Fitting a nanobody to a Klebsiella glycosyltransferase

A protein surface that mixes oily side chains, charges and exposed backbone poses an awkward chemical problem. Covering the oily parts is favorable, but every polar group buried along the way loses its water and needs a new partner. The site considered here, on a family 32 glycosyltransferase from Klebsiella pneumoniae, is such a surface, with a helix lying beside a strand and loops around them.

The target sequence is: MIPKIIHCIWLGGRELPALERKCIESWSIYNPDYKVIIWDEKNLVINDPEYNSAYEKKQWAYCADLARMKILYEYGGFYLDTDMEAIASFDNLLSYSFFAGKEDDEMINGAILGAEKDMNLYFLFMKK

The binder is a 112-residue nanobody, which starts as: EVQLVESGGGLVQAGGSLRLSCVASGIDLDRFNMAWYRQPPGNERDWVATIANDITFYADSVKGRFTVSRDNAKNTLYLQMNSLEPEDTATYYCWDSLYSIWGQGTLVTVSS

In silico complex, binder last:
Amino acid sequence: MIPKIIHCIWLGGRELPALERKCIESWSIYNPDYKVIIWDEKNLVINDPEYNSAYEKKQWAYCADLARMKILYEYGGFYLDTDMEAIASFDNLLSYSFFAGKEDDEMINGAILGAEKDMNLYFLFMKK
Amino acid sequence: EVQLVESGGGLVQAGGSLRLSCVASGIDLDRFNMAWYRQPPGNERDWVATIANDITFYADSVKGRFTVSRDNAKNTLYLQMNSLEPEDTATYYCWDSLYSIWGQGTLVTVSS
């Protein structure tokens, strides 16, 4: 089962803006028994030259794409971009081993992912 | 109203121990990241430790000496500080990651 953990990544050192704060609040409102982890430079340790290069160039979206794979591998749970608002509980998704949002039949939306821990998610990069 | 109130600071000899407490009201401590920061005299506020879910993270300068924990029944965050050094002298603050709310701080003085 997918663990009741919601991950997001916020890099760059600024406080969460009001819109992102409201989105994150919505996750807790609709999923009151889930834990939320907001990853930043303090609690995110990535020993990967590609990640380090992206971080030095302030490519925050690319950093998030790389880091979310490692986070979901290590802990499992759901990953959400900070601009995603929840409108319902994720409880119906817990029985999957993996879940991804879709924009159409041939594309995977990386803005929401769910996985059991220890899953290899490299196929997400192959569809980009 | 969201409030964070720290306590447990004081004067301690080098090598000693203290436990800091942070009591929260208006938020539930176990849903989002909670952290300890410290501000040494005349310096900027530095990150010390974070607890998120049951996962803990520590600054290199405090690893192995400090332990962050929480008691959900009391809605209280703790920082256990062991093997204290004069360099640990600072005002210690707890912090909520979602609202960026700070407590008033509690002063820890470590004498040599």

All the structures and outcomes here are computed predictions, and none has been checked by experiment. Residues are numbered sequentially along each chain, not by an antibody scheme.

In the starting model, the nanobody's first binding loop, CDR1, runs along the target strand from K35 to I38 and reaches the helix at I24 and S28. CDR2 covers target I37, W39, N43 and Y75, while CDR3 meets target E15, R21 and E25. Each round makes one or two changes to the best design so far.

Round 1 tries F32P in CDR1, which leaves the binder's predicted hold on the target far looser. The phenylalanine rests against target I24, S28 and V36, spanning helix and strand. Proline offers much less surface and constrains the backbone, either of which could matter, but the variant has no reliable pose to inspect.

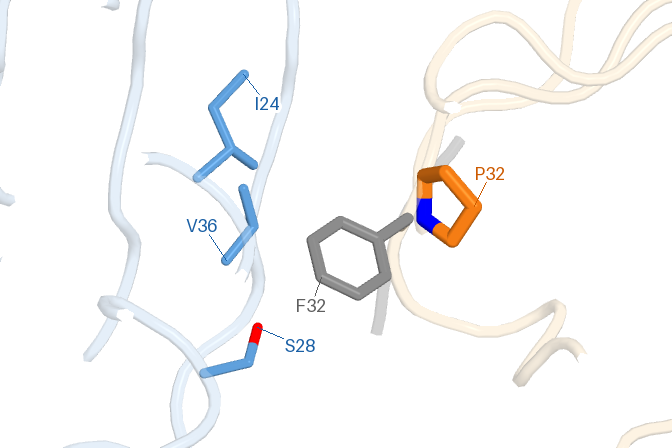
F32P near target I24, S28 and V36, with the old side chain in gray, the new one in orange and target residues in blue. Each close-up shows one of several predicted models, with close polar atoms joined by dashes; the description keeps to bonds found in a majority of the models.

In round 2, N33D/L98F is likely to be very detrimental to binding relative to the start. Binder N33 in CDR1 hydrogen-bonds to the backbone of target I38, and L98 in CDR3 lies against target R21 and I24. Aspartate gives up the amide's hydrogen-bond donor, and phenylalanine needs more room than leucine. With no trustworthy placement for the variant, the blame cannot be divided.

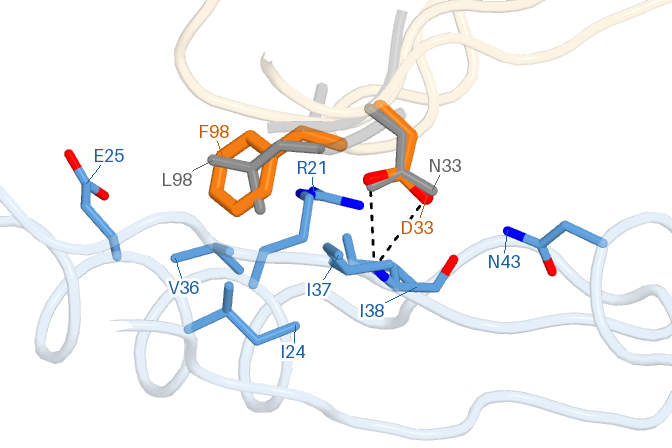
N33D/L98F with target residues including R21, I24 and I38.

Round 3 brings A52P/I55V in CDR2, and the predicted verdict is destabilizing for binding. The alanine touches target I37, and the isoleucine touches target Y75. Proline may distort the loop and valine may fall short of the tyrosine, though the new pose is too uncertain to tell.

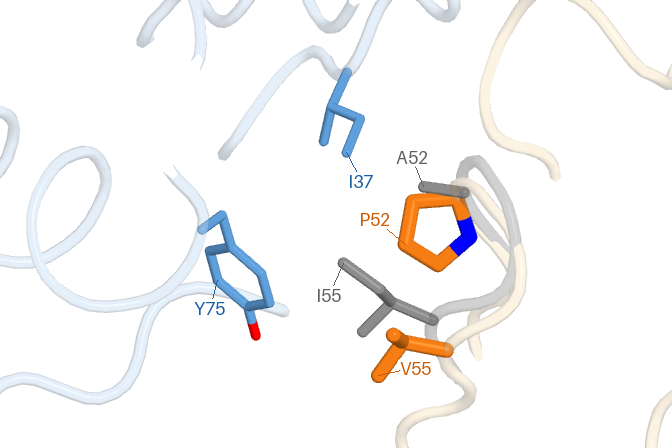
A52P/I55V beside target I37 and Y75.

Round 4's S100H, in CDR3, leaves the modelled hold about as it was. Histidine keeps serine's contact with target E15 and adds a hydrogen bond to the backbone of target L16. That bond may merely replace one with water. The change is not kept.

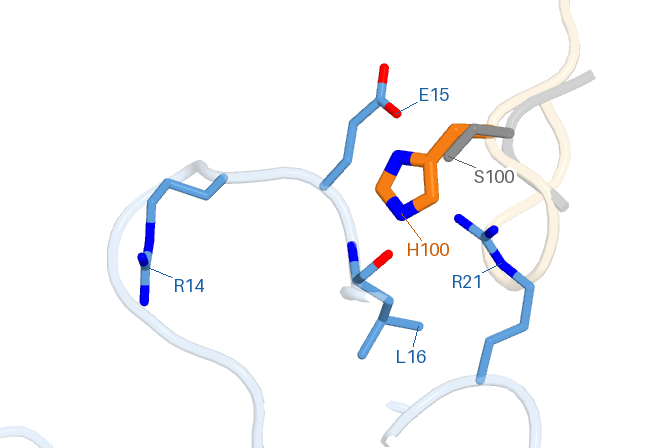
S100H among target R14, E15, L16 and R21.

In round 5, R31E/S97N is expected to harm binding greatly. Binder R31 in CDR1 hydrogen-bonds to target S28 and the backbone of P32, and its own backbone pairs with that of target V36. S97 in CDR3 only grazes target L16 and I38. Glutamate cannot donate hydrogen bonds as arginine's side chain does, a plausible cause, but the changes come together and yield no dependable structure.

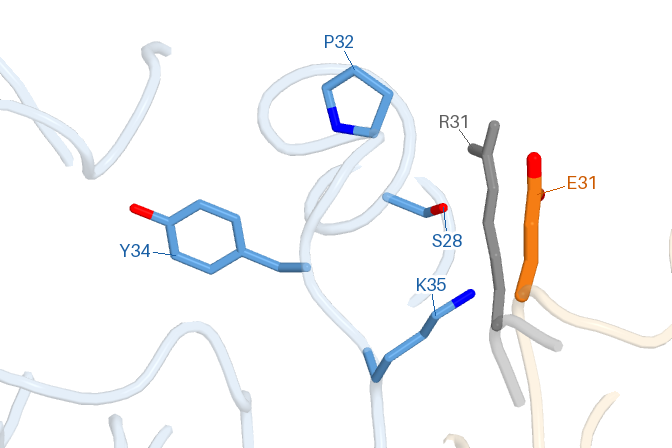
R31E near target S28, P32, Y34 and K35.

For round 6, N53S/Y99E, the computed verdict is a less stable complex than the start. In CDR2, serine keeps asparagine's contacts with target K35 and I37. In CDR3, a tyrosine that lies against target R21 and hydrogen-bonds to E25 gives way to a negative charge close to that same glutamate. Repulsion is the natural suspect, although Y99E is not tested alone.

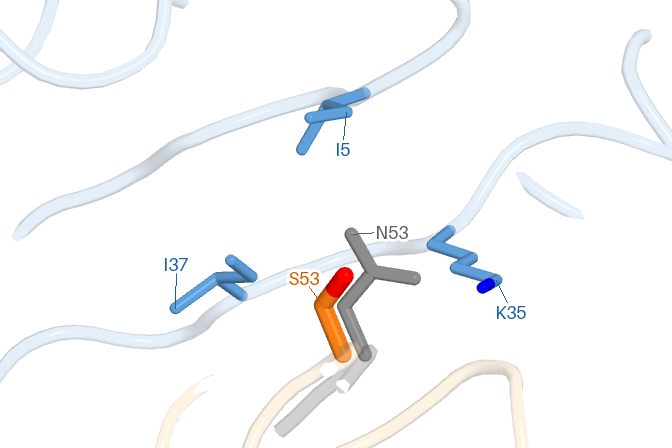
N53S beside target I5, K35 and I37.

Round 7 makes S97H, and the predicted hold is tighter. Where serine hardly reaches the target, histidine settles against target I38 and D40, and neighboring binder L98 also gains contact with I38. The ring seems to fill unused space. This variant replaces the start as the best design so far.

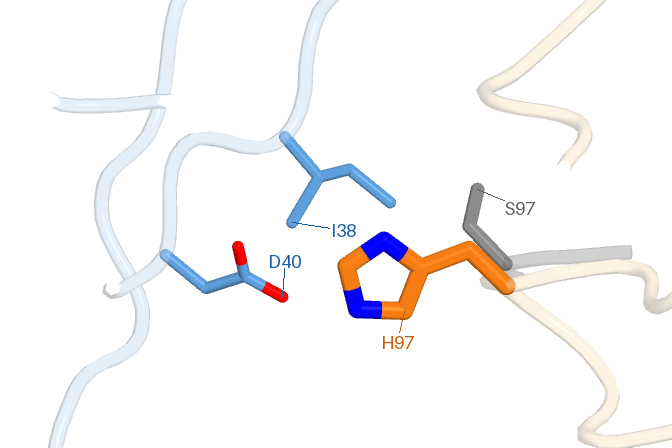
S97H beside target I38 and D40.

In round 8, F57Y in CDR2 is likely detrimental to binding relative to the S97H design. Phenylalanine contacts target W39 and N43, whereas tyrosine keeps only N43. Accommodating the hydroxyl may shift the ring off the tryptophan.

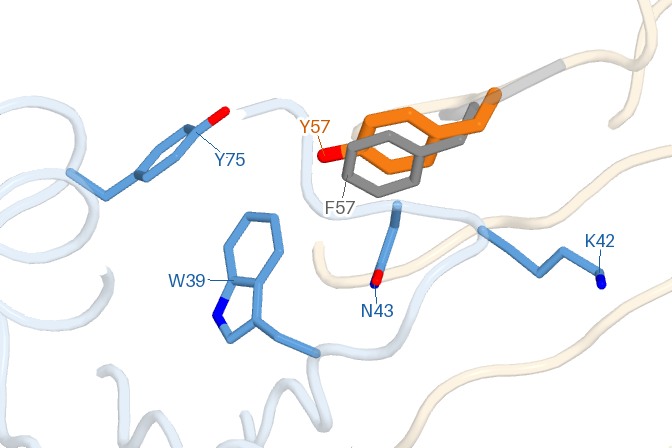
F57Y among target W39, K42, N43 and Y75.

Round 9 tests N33L, which is predicted to be strongly destabilizing. Leucine is close to asparagine in size, but its side chain cannot hydrogen-bond to the backbone of target I38. No convincing pose emerges, so the lost bond is an inferred explanation.

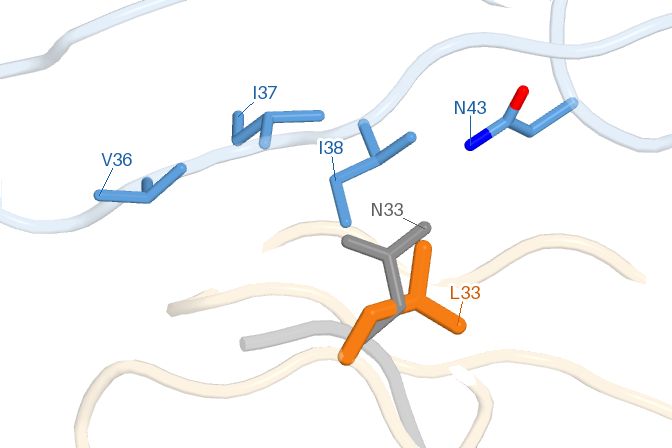
N33L laid onto the earlier design's pose, near target V36, I37, I38 and N43.

Round 10 puts N33Y at the same position and leaves the modelled hold far looser, again without a reliable pose. Tyrosine can donate a hydrogen bond, but from the far end of a large ring. Meeting the backbone of target I38 probably takes a short reach as well as suitable chemistry.

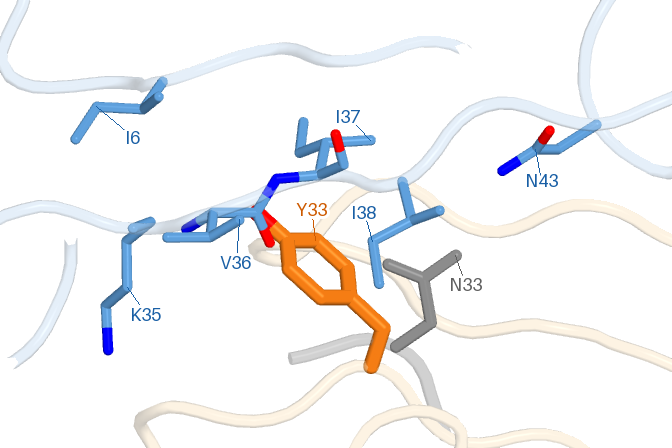
N33Y laid onto the earlier design's pose, with target residues including K35, V36, I37 and I38.

In round 11, F57L/H97V is likely to hurt binding. Leucine keeps target W39 but loses N43, and valine keeps target I38 but loses D40. Elsewhere, CDR1 gains hydrogen bonds to target K35 and V36, while binder N33 and L98 stop packing against target I38. The new bonds apparently do not repay the lost packing.

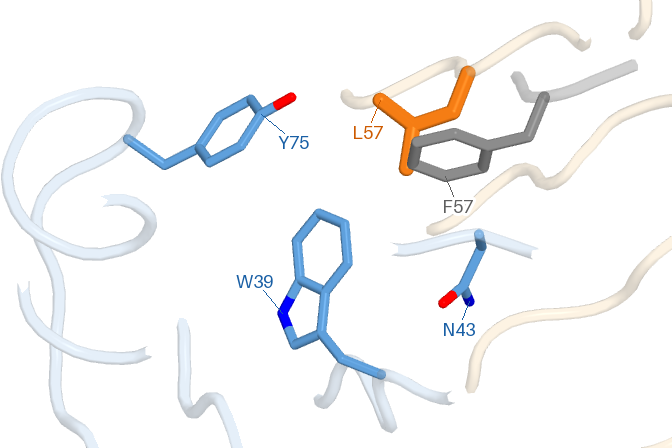
F57L near target W39, N43 and Y75.

Round 12 combines A52F/F57Y, and the predicted verdict is severely destabilizing. F57Y alone is a smaller setback, which suggests that the bulky ring replacing alanine against target I37 adds damage of its own. The variant cannot be placed with confidence, so crowding remains a guess.

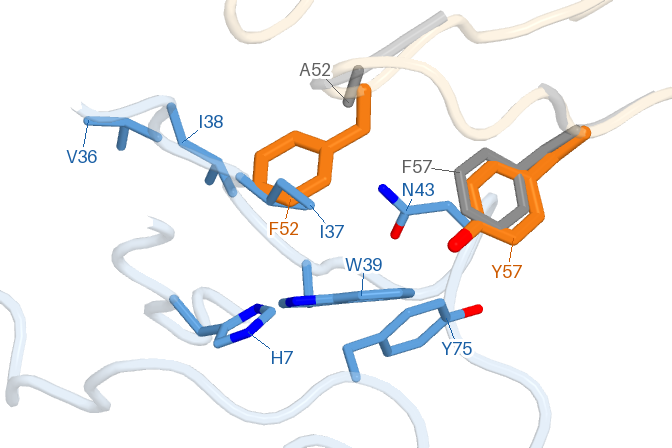
A52F/F57Y laid onto the earlier design's pose, with target residues including I37, W39, N43 and Y75.

Round 13's F32W tightens the computed hold. In the best design so far, the phenylalanine touches target I24 and V36, and tryptophan leans on S28 instead. Binder D30 and S100 gain hydrogen bonds to target K35 and E15 respectively, and binder framework residue Y37 meets target K42, while L98 loses target I38. The larger ring may help by reseating the whole nanobody. F32W is carried forward with S97H.

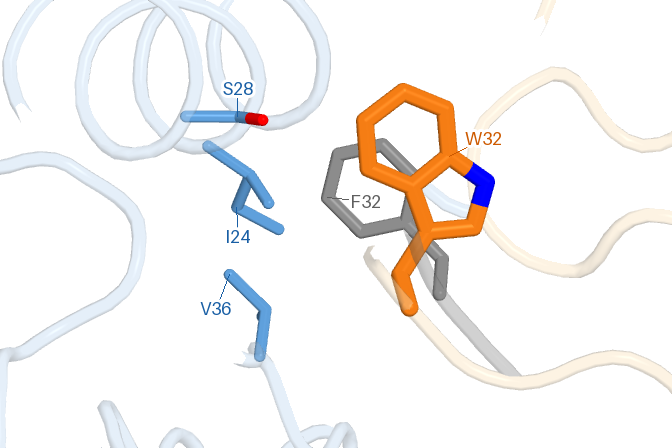
F32W beside target I24, S28 and V36.

In round 14, F57L on its own is likely to be highly detrimental. Leucine again touches target W39 without reaching N43. The recently gained contact with target K42 and hydrogen bond to target E15 also disappear, despite some new packing elsewhere. Together with F57Y, this suggests that the position needs to touch both W39 and N43.

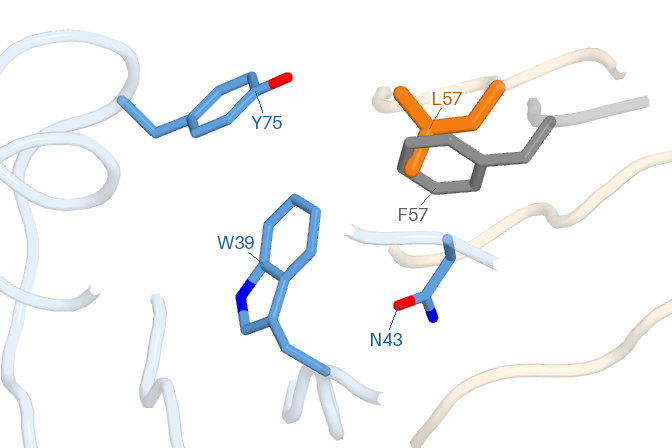
F57L with target W39, N43 and Y75.

Round 15 introduces Y99K/S100D in CDR3, and the predicted verdict is stabilizing. Lysine replaces tyrosine's hydrogen bond to target E25 with a salt bridge. Aspartate gives up serine's hydrogen bond to target E15 and sits near that like charge, but also contacts the positive target R21. Binder R31 and H97 add hydrogen bonds, and L98 regains target I38. The salt bridge is an appealing explanation, given round 6, but neither change is isolated. Both are kept.

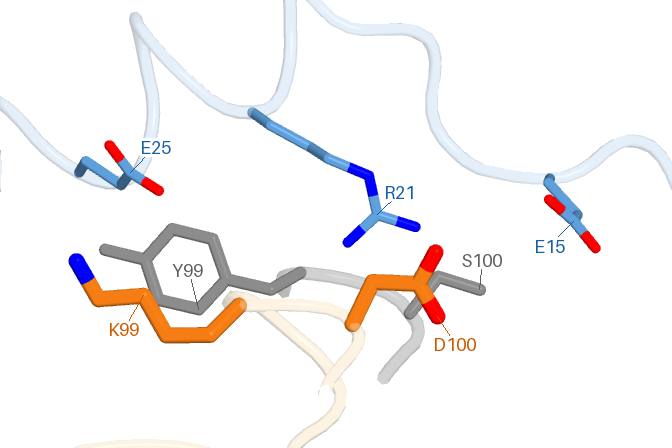
Y99K/S100D among target E15, R21 and E25.

Round 16 tries N33K/L98W, leaving the expected hold much looser. Binder N33 bonds to the backbone of target I38, and L98 now nestles among target R21, I24, E25 and I38. Both replacements are larger and may not fit, though there is no credible pose to confirm it.

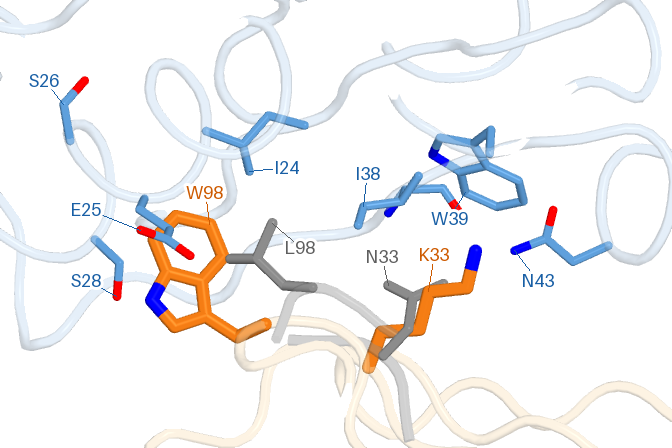
N33K/L98W laid onto the earlier design's pose, with target residues including I24, E25 and I38.

In round 17, A52V/K99N is likely to weaken binding greatly. Valine adds branched bulk where alanine meets target I37, and neutral asparagine cannot keep the salt bridge to target E25. Either could be responsible, and the pose is too uncertain to say more.

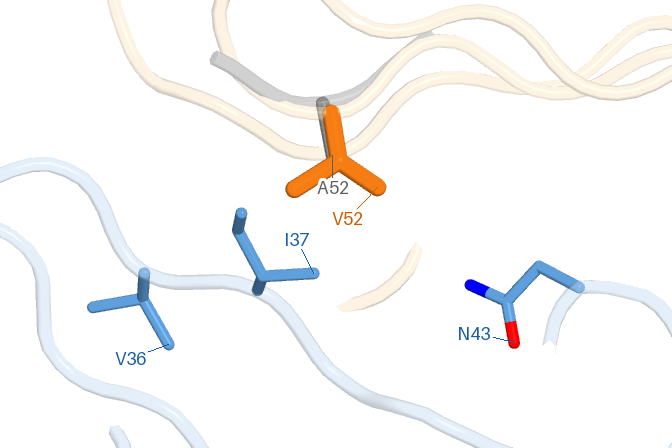
A52V laid onto the earlier design's pose, near target V36, I37 and N43.

The best design overall comes from round 15 and carries F32W/S97H/Y99K/S100D. It is predicted to bind far better than the start, and its interface is modelled with confidence.

Its sequence is: EVQLVESGGGLVQAGGSLRLSCVASGIDLDRWNMAWYRQPPGNERDWVATIANDITFYADSVKGRFTVSRDNAKNTLYLQMNSLEPEDTATYYCWDHLKDIWGQGTLVTVSS

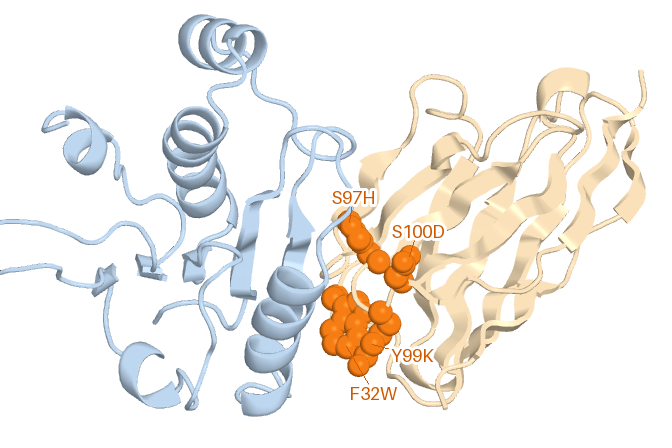
The whole final complex, with the target in pale blue, the binder in pale orange and the side chains of F32W/S97H/Y99K/S100D as orange spheres.

The predictions favor a binder that meets this target's strand with well-placed polar groups: D30 pairing with target K35, R31 bonding to target S28 and V36, and the short amide of N33 reaching the backbone of target I38. Around these they favor closely fitted packing, with tryptophan at binder position 32 against target S28 and V36, histidine at 97 against target I38, and phenylalanine at 57 across target W39 and N43. On the weaker evidence of paired changes, they also favor a small alanine at 52, leucine at 98 and a positive charge at 99 facing target E25, with aspartate at 100 at least tolerated.

The binder changes to avoid, by the same predictions, are proline at 32, leucine or tyrosine at 33, and tyrosine or leucine at 57. Paired changes add cautions against a charge at 33, proline or extra bulk at 52, aromatic rings at 98, and a negative charge at 31 or 99.